# Side-chain swaps in a minibinder for Gp34

The target is Gp34: MAHDLQKMMDGELVRLQLEIKKEQERRLAEKMIPVFGVWQSPINQYEFADPEQAISCAAGLLDKVLREVKDDLSKEGGLQGWNGNLLRIYVQHVNESDFAVLQPYLKDK

The starting design is a 63-residue minibinder: SDEIIRLAIAAFIEGAKEALKKPKTYDATNPEPVDENATPEELLEIIKKTGNLNAFIELLKKQ

Co-folded model of the target and the binder:
């Protein structure tokens, strides 16, 4: 829903504020749902409903990186630039409303 | 060697399982600095307990 705040009368703004507050209060009663994620630097992010799938994703990404540097491990400078910021696994708790918005974007594998 | 890589990945899997059990929003593998003088055995234990990828990378460097 798009709102042009500068064209709203003061009474309309108050009603919108009340509607927003009602929705926020309704969401406080929602259950919190864990979403499990894998972030691969700098911009790749994968989110899952199943923690085993997030772990499998992260382990697979590590295996892929290791295959790509396998020959370089024996060379001087082979691991240069590598650090623990390359890959992170995390859990984020969201309410049911936010989960519904996220669900089309969650990986199922 | 391939054996140490397999052990490190298995340790990461165990550490990630434990970290993802946190009841609040949590970055399970946030890379804390590791002692550059840590032994491979110490690094494996850190990975197994925490999923720390700095420990994972440091272990590979010592191979």
């Amino acid at each position: 829903m798009a709102h042009d705040l500068q064209k709203m009368m003061d009474g309309e703004l108050v009603r919108l504020q009340l509607e927003i507050k009602k929705e926020q209060e309704r969401r406080l009663a929602e259950k919190m749902i864990p979403v499990f994620g894998v972030w691969q630097s700098p911009i790749n992010q994968y989110e899952f409903a199943d923690p085993e799938q997030a772990i499998s994703c992260a382990a697979g990404l590590l295996d892929k990186v290791l295959r790509e540097v396998k020959d370089d491990l024996s060379k001087e400078g082979g691991l240069q630039g590598w650090n623990g910021n390359l890959l992170r696994i995390y859990v984020q708790h969201v309410n049911e409303s936010d989960f519904a918005v996220l669900q089309p974007y969650l990986k199922d594998k | 060697s391939d054996e140490i890589i397999r052990l490190a990945i298995a340790a990461f899997i165990e550490g990630a399982k434990e970290a993802l059990k946190k009841p609040k929003t949590y970055d399970a593998t946030n890379p804390e600095p590791v002692d550059e003088n840590a032994t491979p055995e110490e690094l494996l234990e850190i990975i197994k307990k925490t999923g720390n990828l700095n420990a994972f990378i440091e272990l590979l460097k010592k191979q």

The site on Gp34 combines a helical face bearing Ile55, Leu62 and Leu66, strands carrying Phe36 and Leu87 through Val91, and a loop that includes Trp82 through Leu86. The binder meets it with its first and third helices and the long loop after the first helix. All structures and effects on binding described here are computed predictions, and none comes from an experiment.

Each mutant is made from the working design, the best one so far, and compared with it. Swaps are always in the binder, and residues with three-letter names belong to the target unless marked as the binder's.

1. What happens on changing phenylalanine 56 to alanine? In the third helix, its ring rests against Leu62 and Leu66. The mutant ranks higher and becomes the working design. Alanine keeps the Leu66 contact, binder Leu53 gains Val65 and Trp82, and binder Asp2 forms a salt bridge with Arg67, though binder Lys61 leaves Leu79. Removing the ring may let the helices settle more comfortably.

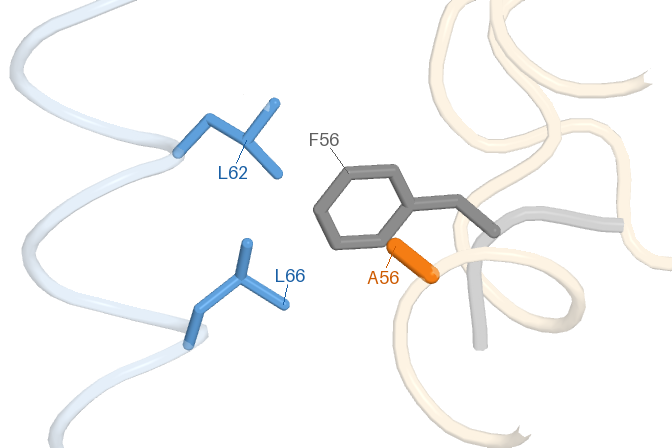
Phenylalanine 56 to alanine beside Leu62 and Leu66, with the old side chain gray, the new one orange and target residues blue. Throughout, dashed lines are the polar contacts of just the one model drawn; some don't hold up in repeat predictions, and the text doesn't count them.

2. How about lysine 17 to alanine together with isoleucine 57 to lysine? The first lies against Ile55 from the first helix, the second against Val69 and Trp82 from the third. This pair ranks lower and is dropped. Alanine only grazes Ile55, while the new lysine touches Leu79 and Trp82. Lost packing or a charge in greasy surroundings could be responsible.

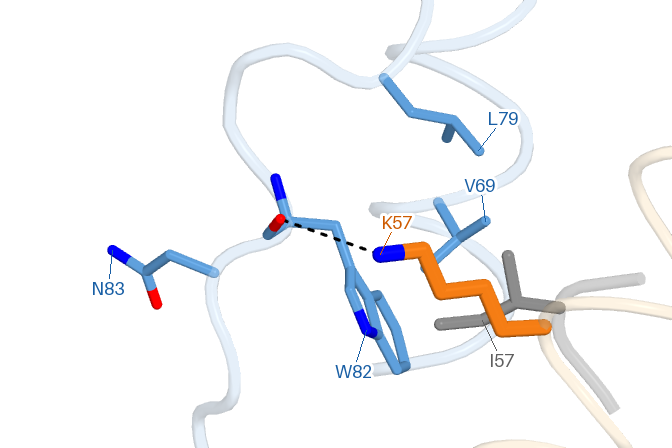
Isoleucine 57 to lysine, with Val69, Leu79, Trp82 and Asn83.

3. What comes of tyrosine 26 to lysine plus alanine 56 to lysine? The loop tyrosine touches Ile89 and shares a backbone hydrogen bond with it, and the alanine touches Leu66. The swaps are predicted to stabilize the complex, and both are kept. The binder shifts, with its Lys56 making a salt bridge to Glu47 and a hydrogen bond to the Gln45 backbone. Binder Lys26 has no lasting partner, and binder Asp27 loses its salt bridge to Arg88. The new polar contacts may explain the gain, but neither swap is tested alone.

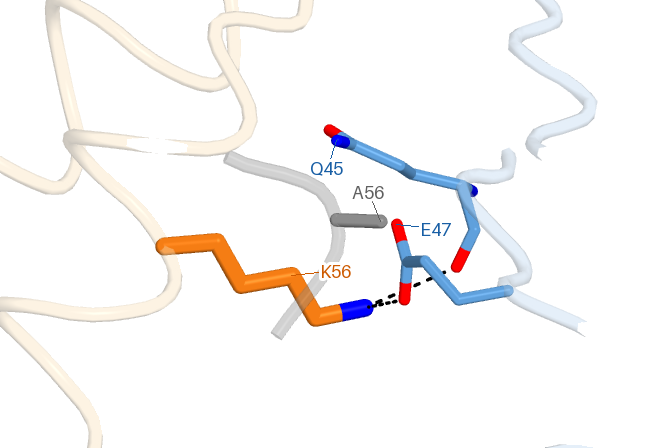
Alanine 56 to lysine near Gln45 and Glu47, with the old binder laid onto the new pose.

4. What if glycine 15 to phenylalanine accompanies lysine 56 to alanine? The glycine, in the first helix, has no regular target contact, while the lysine holds Gln45 and Glu47. The combination ranks higher and is carried forward. The pose moves again: alanine meets Leu66, binder Leu53 reaches Leu87, and binder Ile57 picks up Val69 and Trp82. The new ring merely brushes Ile89, so the benefit might come from a steadier helix without glycine, from the renewed hydrophobic packing, or both.

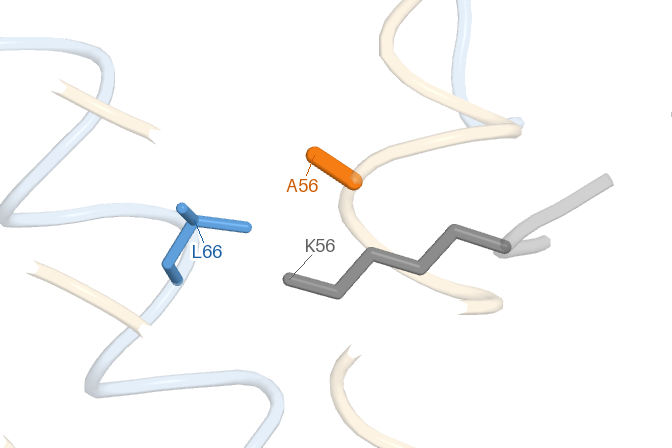
Lysine 56 to alanine beside Leu66, with the old binder overlaid on the new pose.

5. How does the loop take threonine 29 to aspartate and asparagine 30 to phenylalanine? The threonine hardly reaches Arg88, and the asparagine hydrogen-bonds to Asn85. Ranking higher, this mutant becomes the working design. Phenylalanine lies against Asn85, aspartate finds no consistent partner, and binder Leu53 gains Leu86. An exposed hydrogen bond competes with water, so covering that spot with a ring may be worth more, although the aspartate could also contribute.

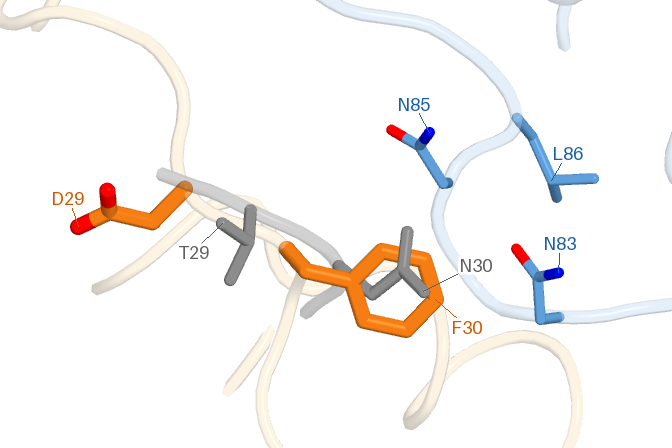
Asparagine 30 to phenylalanine and threonine 29 to aspartate, with Asn83, Asn85 and Leu86.

6. What does isoleucine 13 to methionine do? This first-helix residue sits against Ile55 and Ala59. The ranking is essentially unchanged, so isoleucine stays. Methionine touches the same two residues, suggesting that either a branched or a flexible hydrophobic chain can cover this patch.

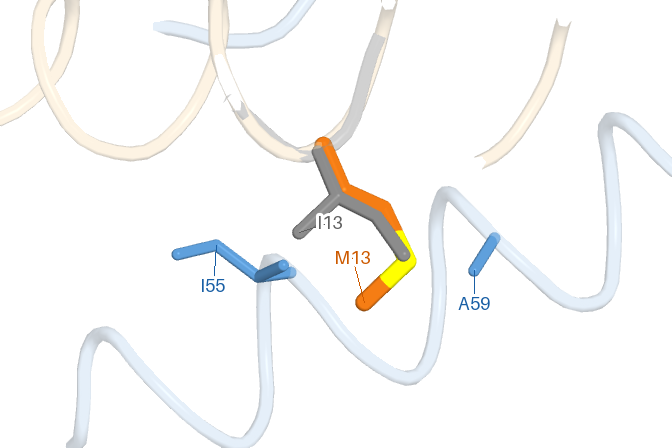
Isoleucine 13 to methionine, with Ile55 and Ala59.

7. How does alanine 16 to phenylalanine fare? From the first helix, the alanine's methyl group meets Ile55 and Ile89. The swap is predicted to destabilize the complex and is set aside. The ring keeps both partners and adds Ala58, Leu62 and Leu87, but binder Phe12 loses Leu87. The two rings probably compete for space, so extra contacts need not mean a better fit.

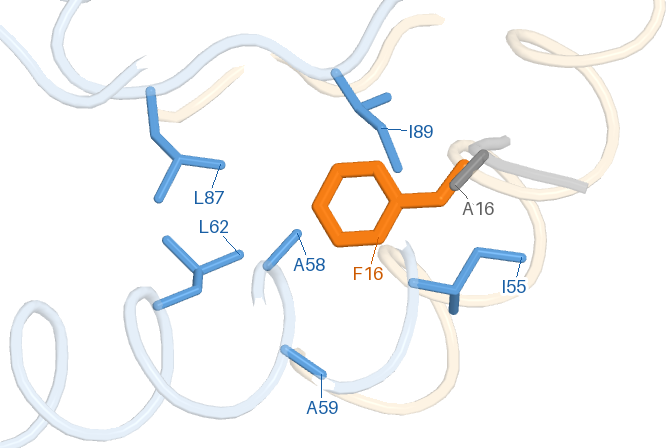
Alanine 16 to phenylalanine among Ile55, Ala58, Ala59, Leu62, Leu87 and Ile89.

8. What about proline 31 to asparagine with lysine 61 to glutamate? The loop proline rests on Gly84 and Asn85, and the third-helix lysine on Leu73. The mutant ranks about level and is not adopted. Asparagine touches Gly84 and hydrogen-bonds to its backbone, glutamate contacts Leu73 and Leu79, and binder Phe30 gains Arg88. Both positions may be tolerant, or the two effects may cancel.

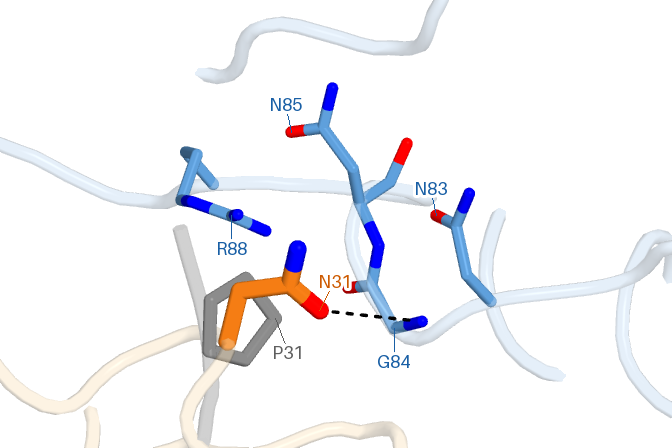
Proline 31 to asparagine, with Asn83, Gly84, Asn85 and Arg88.

9. What follows from phenylalanine 12 to alanine and isoleucine 57 to tyrosine? The first-helix phenylalanine spans Leu62, Leu87 and Ile89, while the isoleucine meets Trp82, Asn83 and Leu86. This mutant ranks far lower and is discarded. It cannot be placed reliably on the target, so its new contacts are unknown. Losing a ring that bridges the target's helix and strand is a plausible cause, though the tyrosine may share the blame.

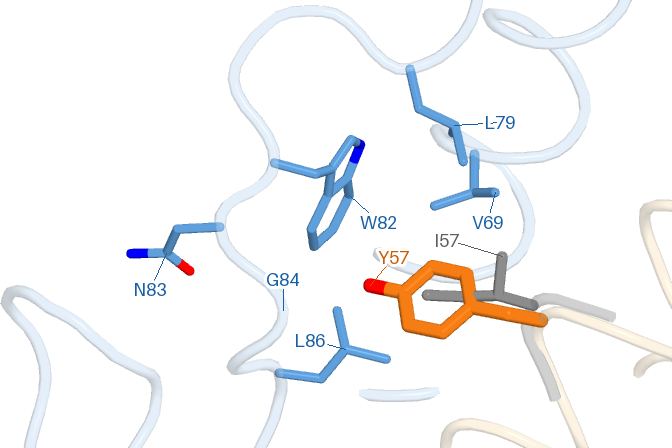
Isoleucine 57 to tyrosine, with Val69, Leu79, Trp82, Asn83, Gly84 and Leu86.

10. And isoleucine 57 to phenylalanine, on its own? The old partners are again Trp82, Asn83 and Leu86. Predicted stability stays about the same, and isoleucine remains. The ring adds Leu66, Val69 and Gly84, perhaps offset by binder Phe12 losing Leu87 and binder Ala56 losing Leu66. Since an aromatic fits here, suspicion in the previous mutant falls more on position 12, although tyrosine's hydroxyl could matter.

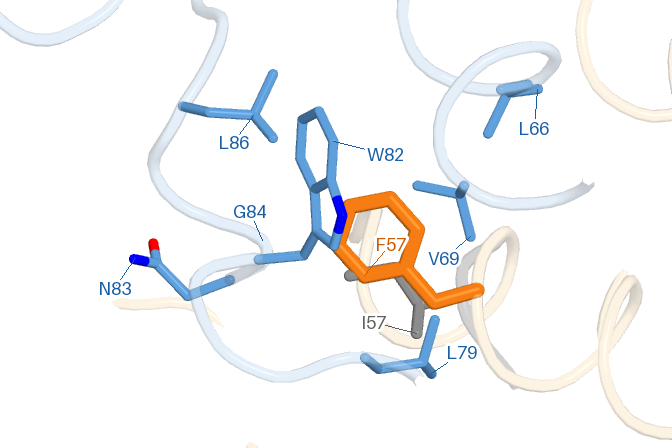
Isoleucine 57 to phenylalanine, with neighbors including Leu66, Val69, Trp82 and Leu86.

11. What is the effect of alanine 16 to serine plus leucine 20 to asparagine? Both first-helix residues touch Ile55 and Ile89, and the leucine also reaches Phe36, Pro51 and Tyr90. The pair is predicted to destabilize the complex greatly and is rejected. Serine retains only Ile89, and asparagine only Phe36. Polar groups probably give up water here with little in return, though the cost cannot be divided between them.

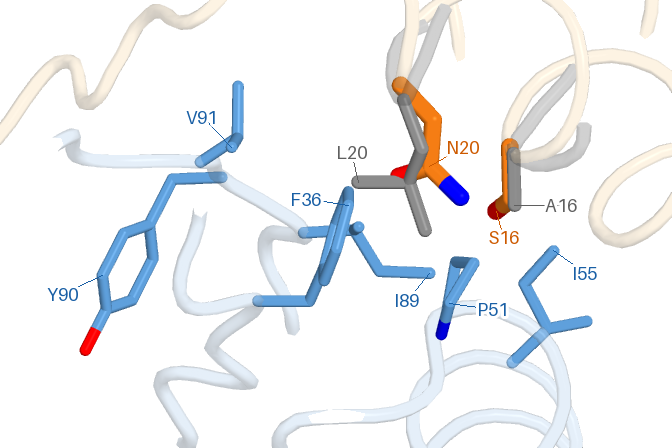
Leucine 20 to asparagine and alanine 16 to serine, with Phe36, Pro51, Ile55, Ile89, Tyr90 and Val91.

12. Where do phenylalanine 12 to valine and lysine 22 to threonine lead? The ring contacts Leu62, Leu87 and Ile89, whereas the loop lysine just skims Val91. The result ranks far lower, and neither swap is kept. Valine reaches only Leu62, and threonine grazes His93. Binder Ile13 also loses Ala59, and binder Leu20 loses Ile55 and Ile89, suggesting that valine is too short to seat the helix.

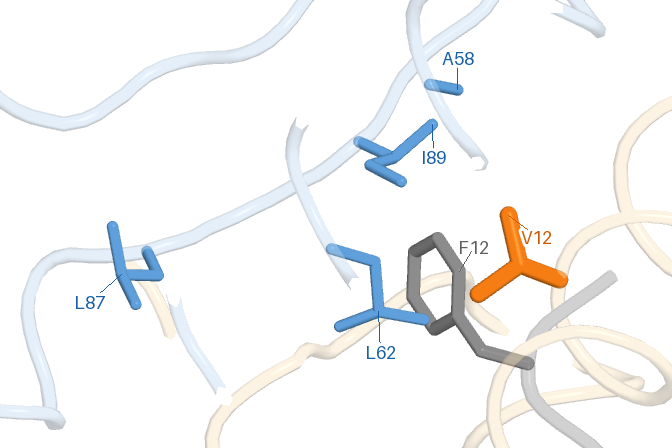
Phenylalanine 12 to valine, with Ala58, Leu62, Leu87 and Ile89.

13. How do lysine 24 to glycine and alanine 56 to leucine play out? The loop lysine has only a glancing contact with Val91, and the alanine sits on Leu66. A large destabilization is predicted, so the working design stands. Glycine makes a backbone hydrogen bond with Val91 and leucine touches Leu62 and Leu66, while binder Leu53 loses Leu86. These contacts do not readily explain so large a drop. Hydrophobic bulk at 56 may crowd the interface, echoing the first mutant, or glycine may loosen the loop.

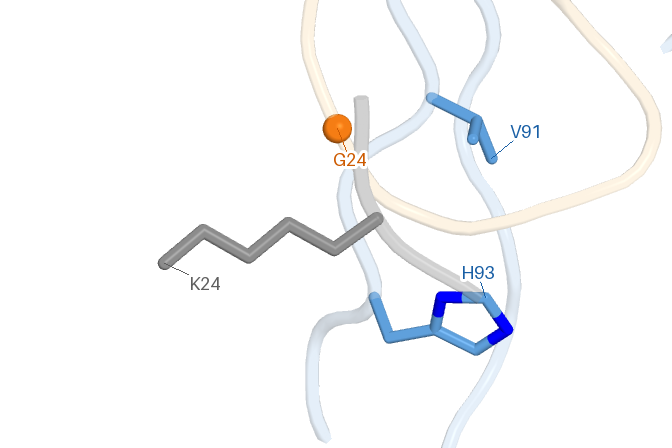
Lysine 24 to glycine, with Val91 and His93.

14. What happens with leucine 20 to phenylalanine? Leucine nestles among Phe36, Pro51, Ile55, Ile89 and Tyr90. The two versions rank about equally, and leucine is retained. The ring trades Tyr90 for Ala54, while binder Phe15 takes over an Ile89 contact from binder Ala16. This patch seems to accept either large hydrophobic side chain.

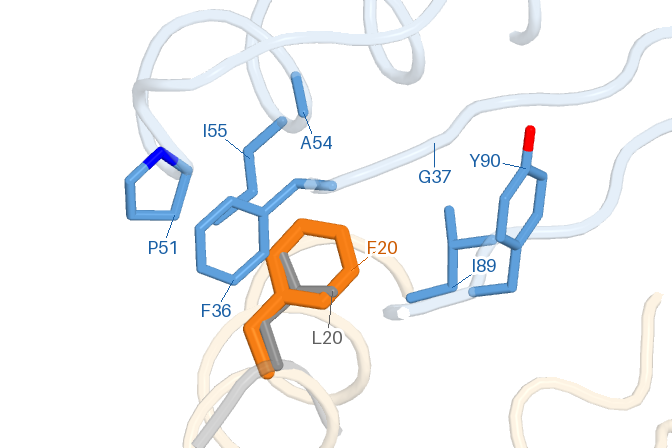
Leucine 20 to phenylalanine, with neighbors including Phe36, Pro51, Ala54, Ile55 and Ile89.

15. Does alanine 28 to glutamate change the picture? This loop alanine leans on Arg88. The ranking hardly moves, and the swap is left out. Despite their opposite charges, glutamate scarcely meets Arg88, while binder Lys26 gains a contact with Trp39. The acid may stay in water instead of forming a salt bridge.

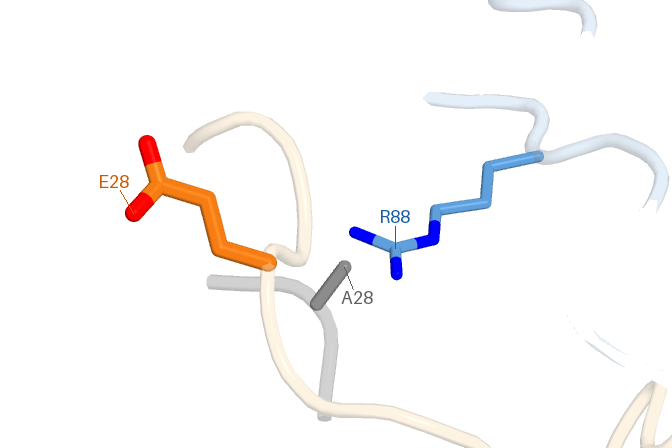
Alanine 28 to glutamate beside Arg88.

16. What of lysine 22 to arginine with proline 23 to leucine? These loop residues make only faint contact, with Val91 and His93 respectively. The mutant ranks far lower and goes no further. Arginine has no settled partner and leucine finds Phe36, while binder Phe12 loses Leu87 and binder Leu20 loses Tyr90. Proline restricts the backbone, so replacing it might unsettle the preceding helix, but the arginine's role is not separated.

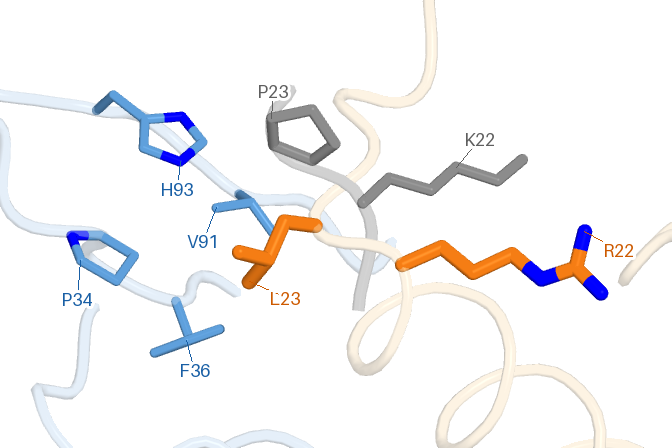
Proline 23 to leucine and lysine 22 to arginine, with Pro34, Phe36, Val91 and His93.

17. How does the first helix respond to isoleucine 9 to alanine and phenylalanine 12 to threonine? The isoleucine covers Ala59, Leu62 and Asp63, and the ring covers Leu62, Leu87 and Ile89. The swaps are predicted to destabilize the complex severely and are dropped. No trustworthy bound arrangement emerges. Shrinking side chains on adjacent turns probably strips away too much packing around Leu62.

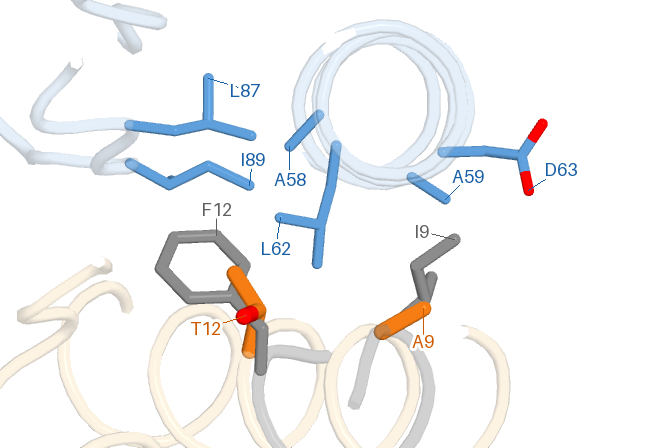
Phenylalanine 12 to threonine and isoleucine 9 to alanine, with Ala58, Ala59, Leu62, Asp63, Leu87 and Ile89.

18. What if phenylalanine 12 to threonine is paired with proline 23 to asparagine? The ring starts against Leu62, Leu87 and Ile89, with the proline just brushing His93. This mutant ranks far lower and is not kept. Threonine holds only Leu62, asparagine rests on His93, and binder Leu53 and Ala56 lose Leu86 and Leu66 respectively. The missing ring is again the likely cause, though losing proline may add to it.

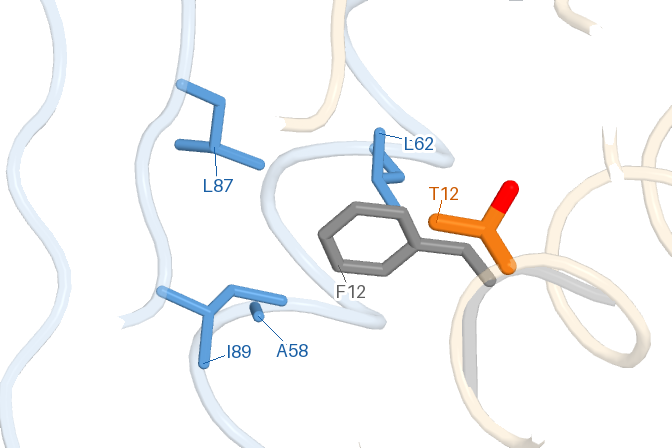
Phenylalanine 12 to threonine, with Ala58, Leu62, Leu87 and Ile89.

The best design overall is mutant 5, which ranks far higher than the start. It carries glycine 15 to phenylalanine, tyrosine 26 to lysine, threonine 29 to aspartate, asparagine 30 to phenylalanine and phenylalanine 56 to alanine.

Its sequence is: SDEIIRLAIAAFIEFAKEALKKPKTKDADFPEPVDENATPEELLEIIKKTGNLNAAIELLKKQ

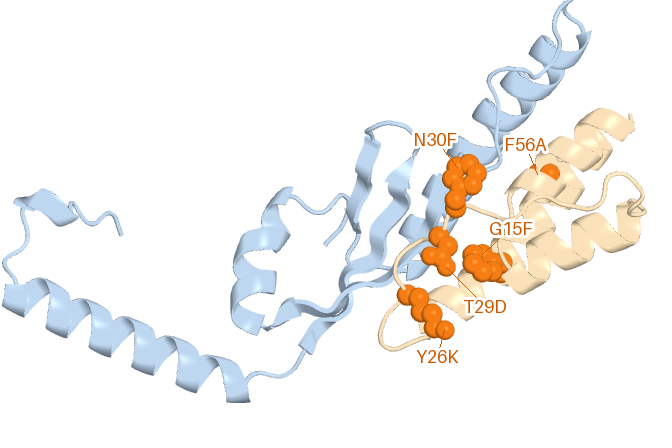
The final complex, with Gp34 pale blue, the binder pale orange and side chains that differ from the start as orange spheres.

Against Gp34, the predictions favor a hydrophobic stripe along the binder's first helix, made of its Ile5, Ile9, Phe12, Ile13, Ala16 and Leu20. Position 12 appears to need a large ring spanning the target's Leu62, Leu87 and Ile89: every mutant that shrinks it ranks far lower, although each carries a second swap. Position 16 does best with a small alanine, while 13 accepts methionine and 20 accepts phenylalanine.

On the third helix, the favored arrangement has binder Leu53 and Leu60 packing against the target, binder Asn54 hydrogen-bonding to the Gly84 backbone, alanine at 56, and isoleucine or phenylalanine at 57. In the loop, the predictions prefer binder Asp29 and Phe30 as a pair, and both mutants that replace binder Pro23 fare badly, though it is never changed alone. They argue against bulky hydrophobic residues at 16 and 56 and, on the evidence of paired swaps, against polar or charged ones at 12, 16, 20 and 57.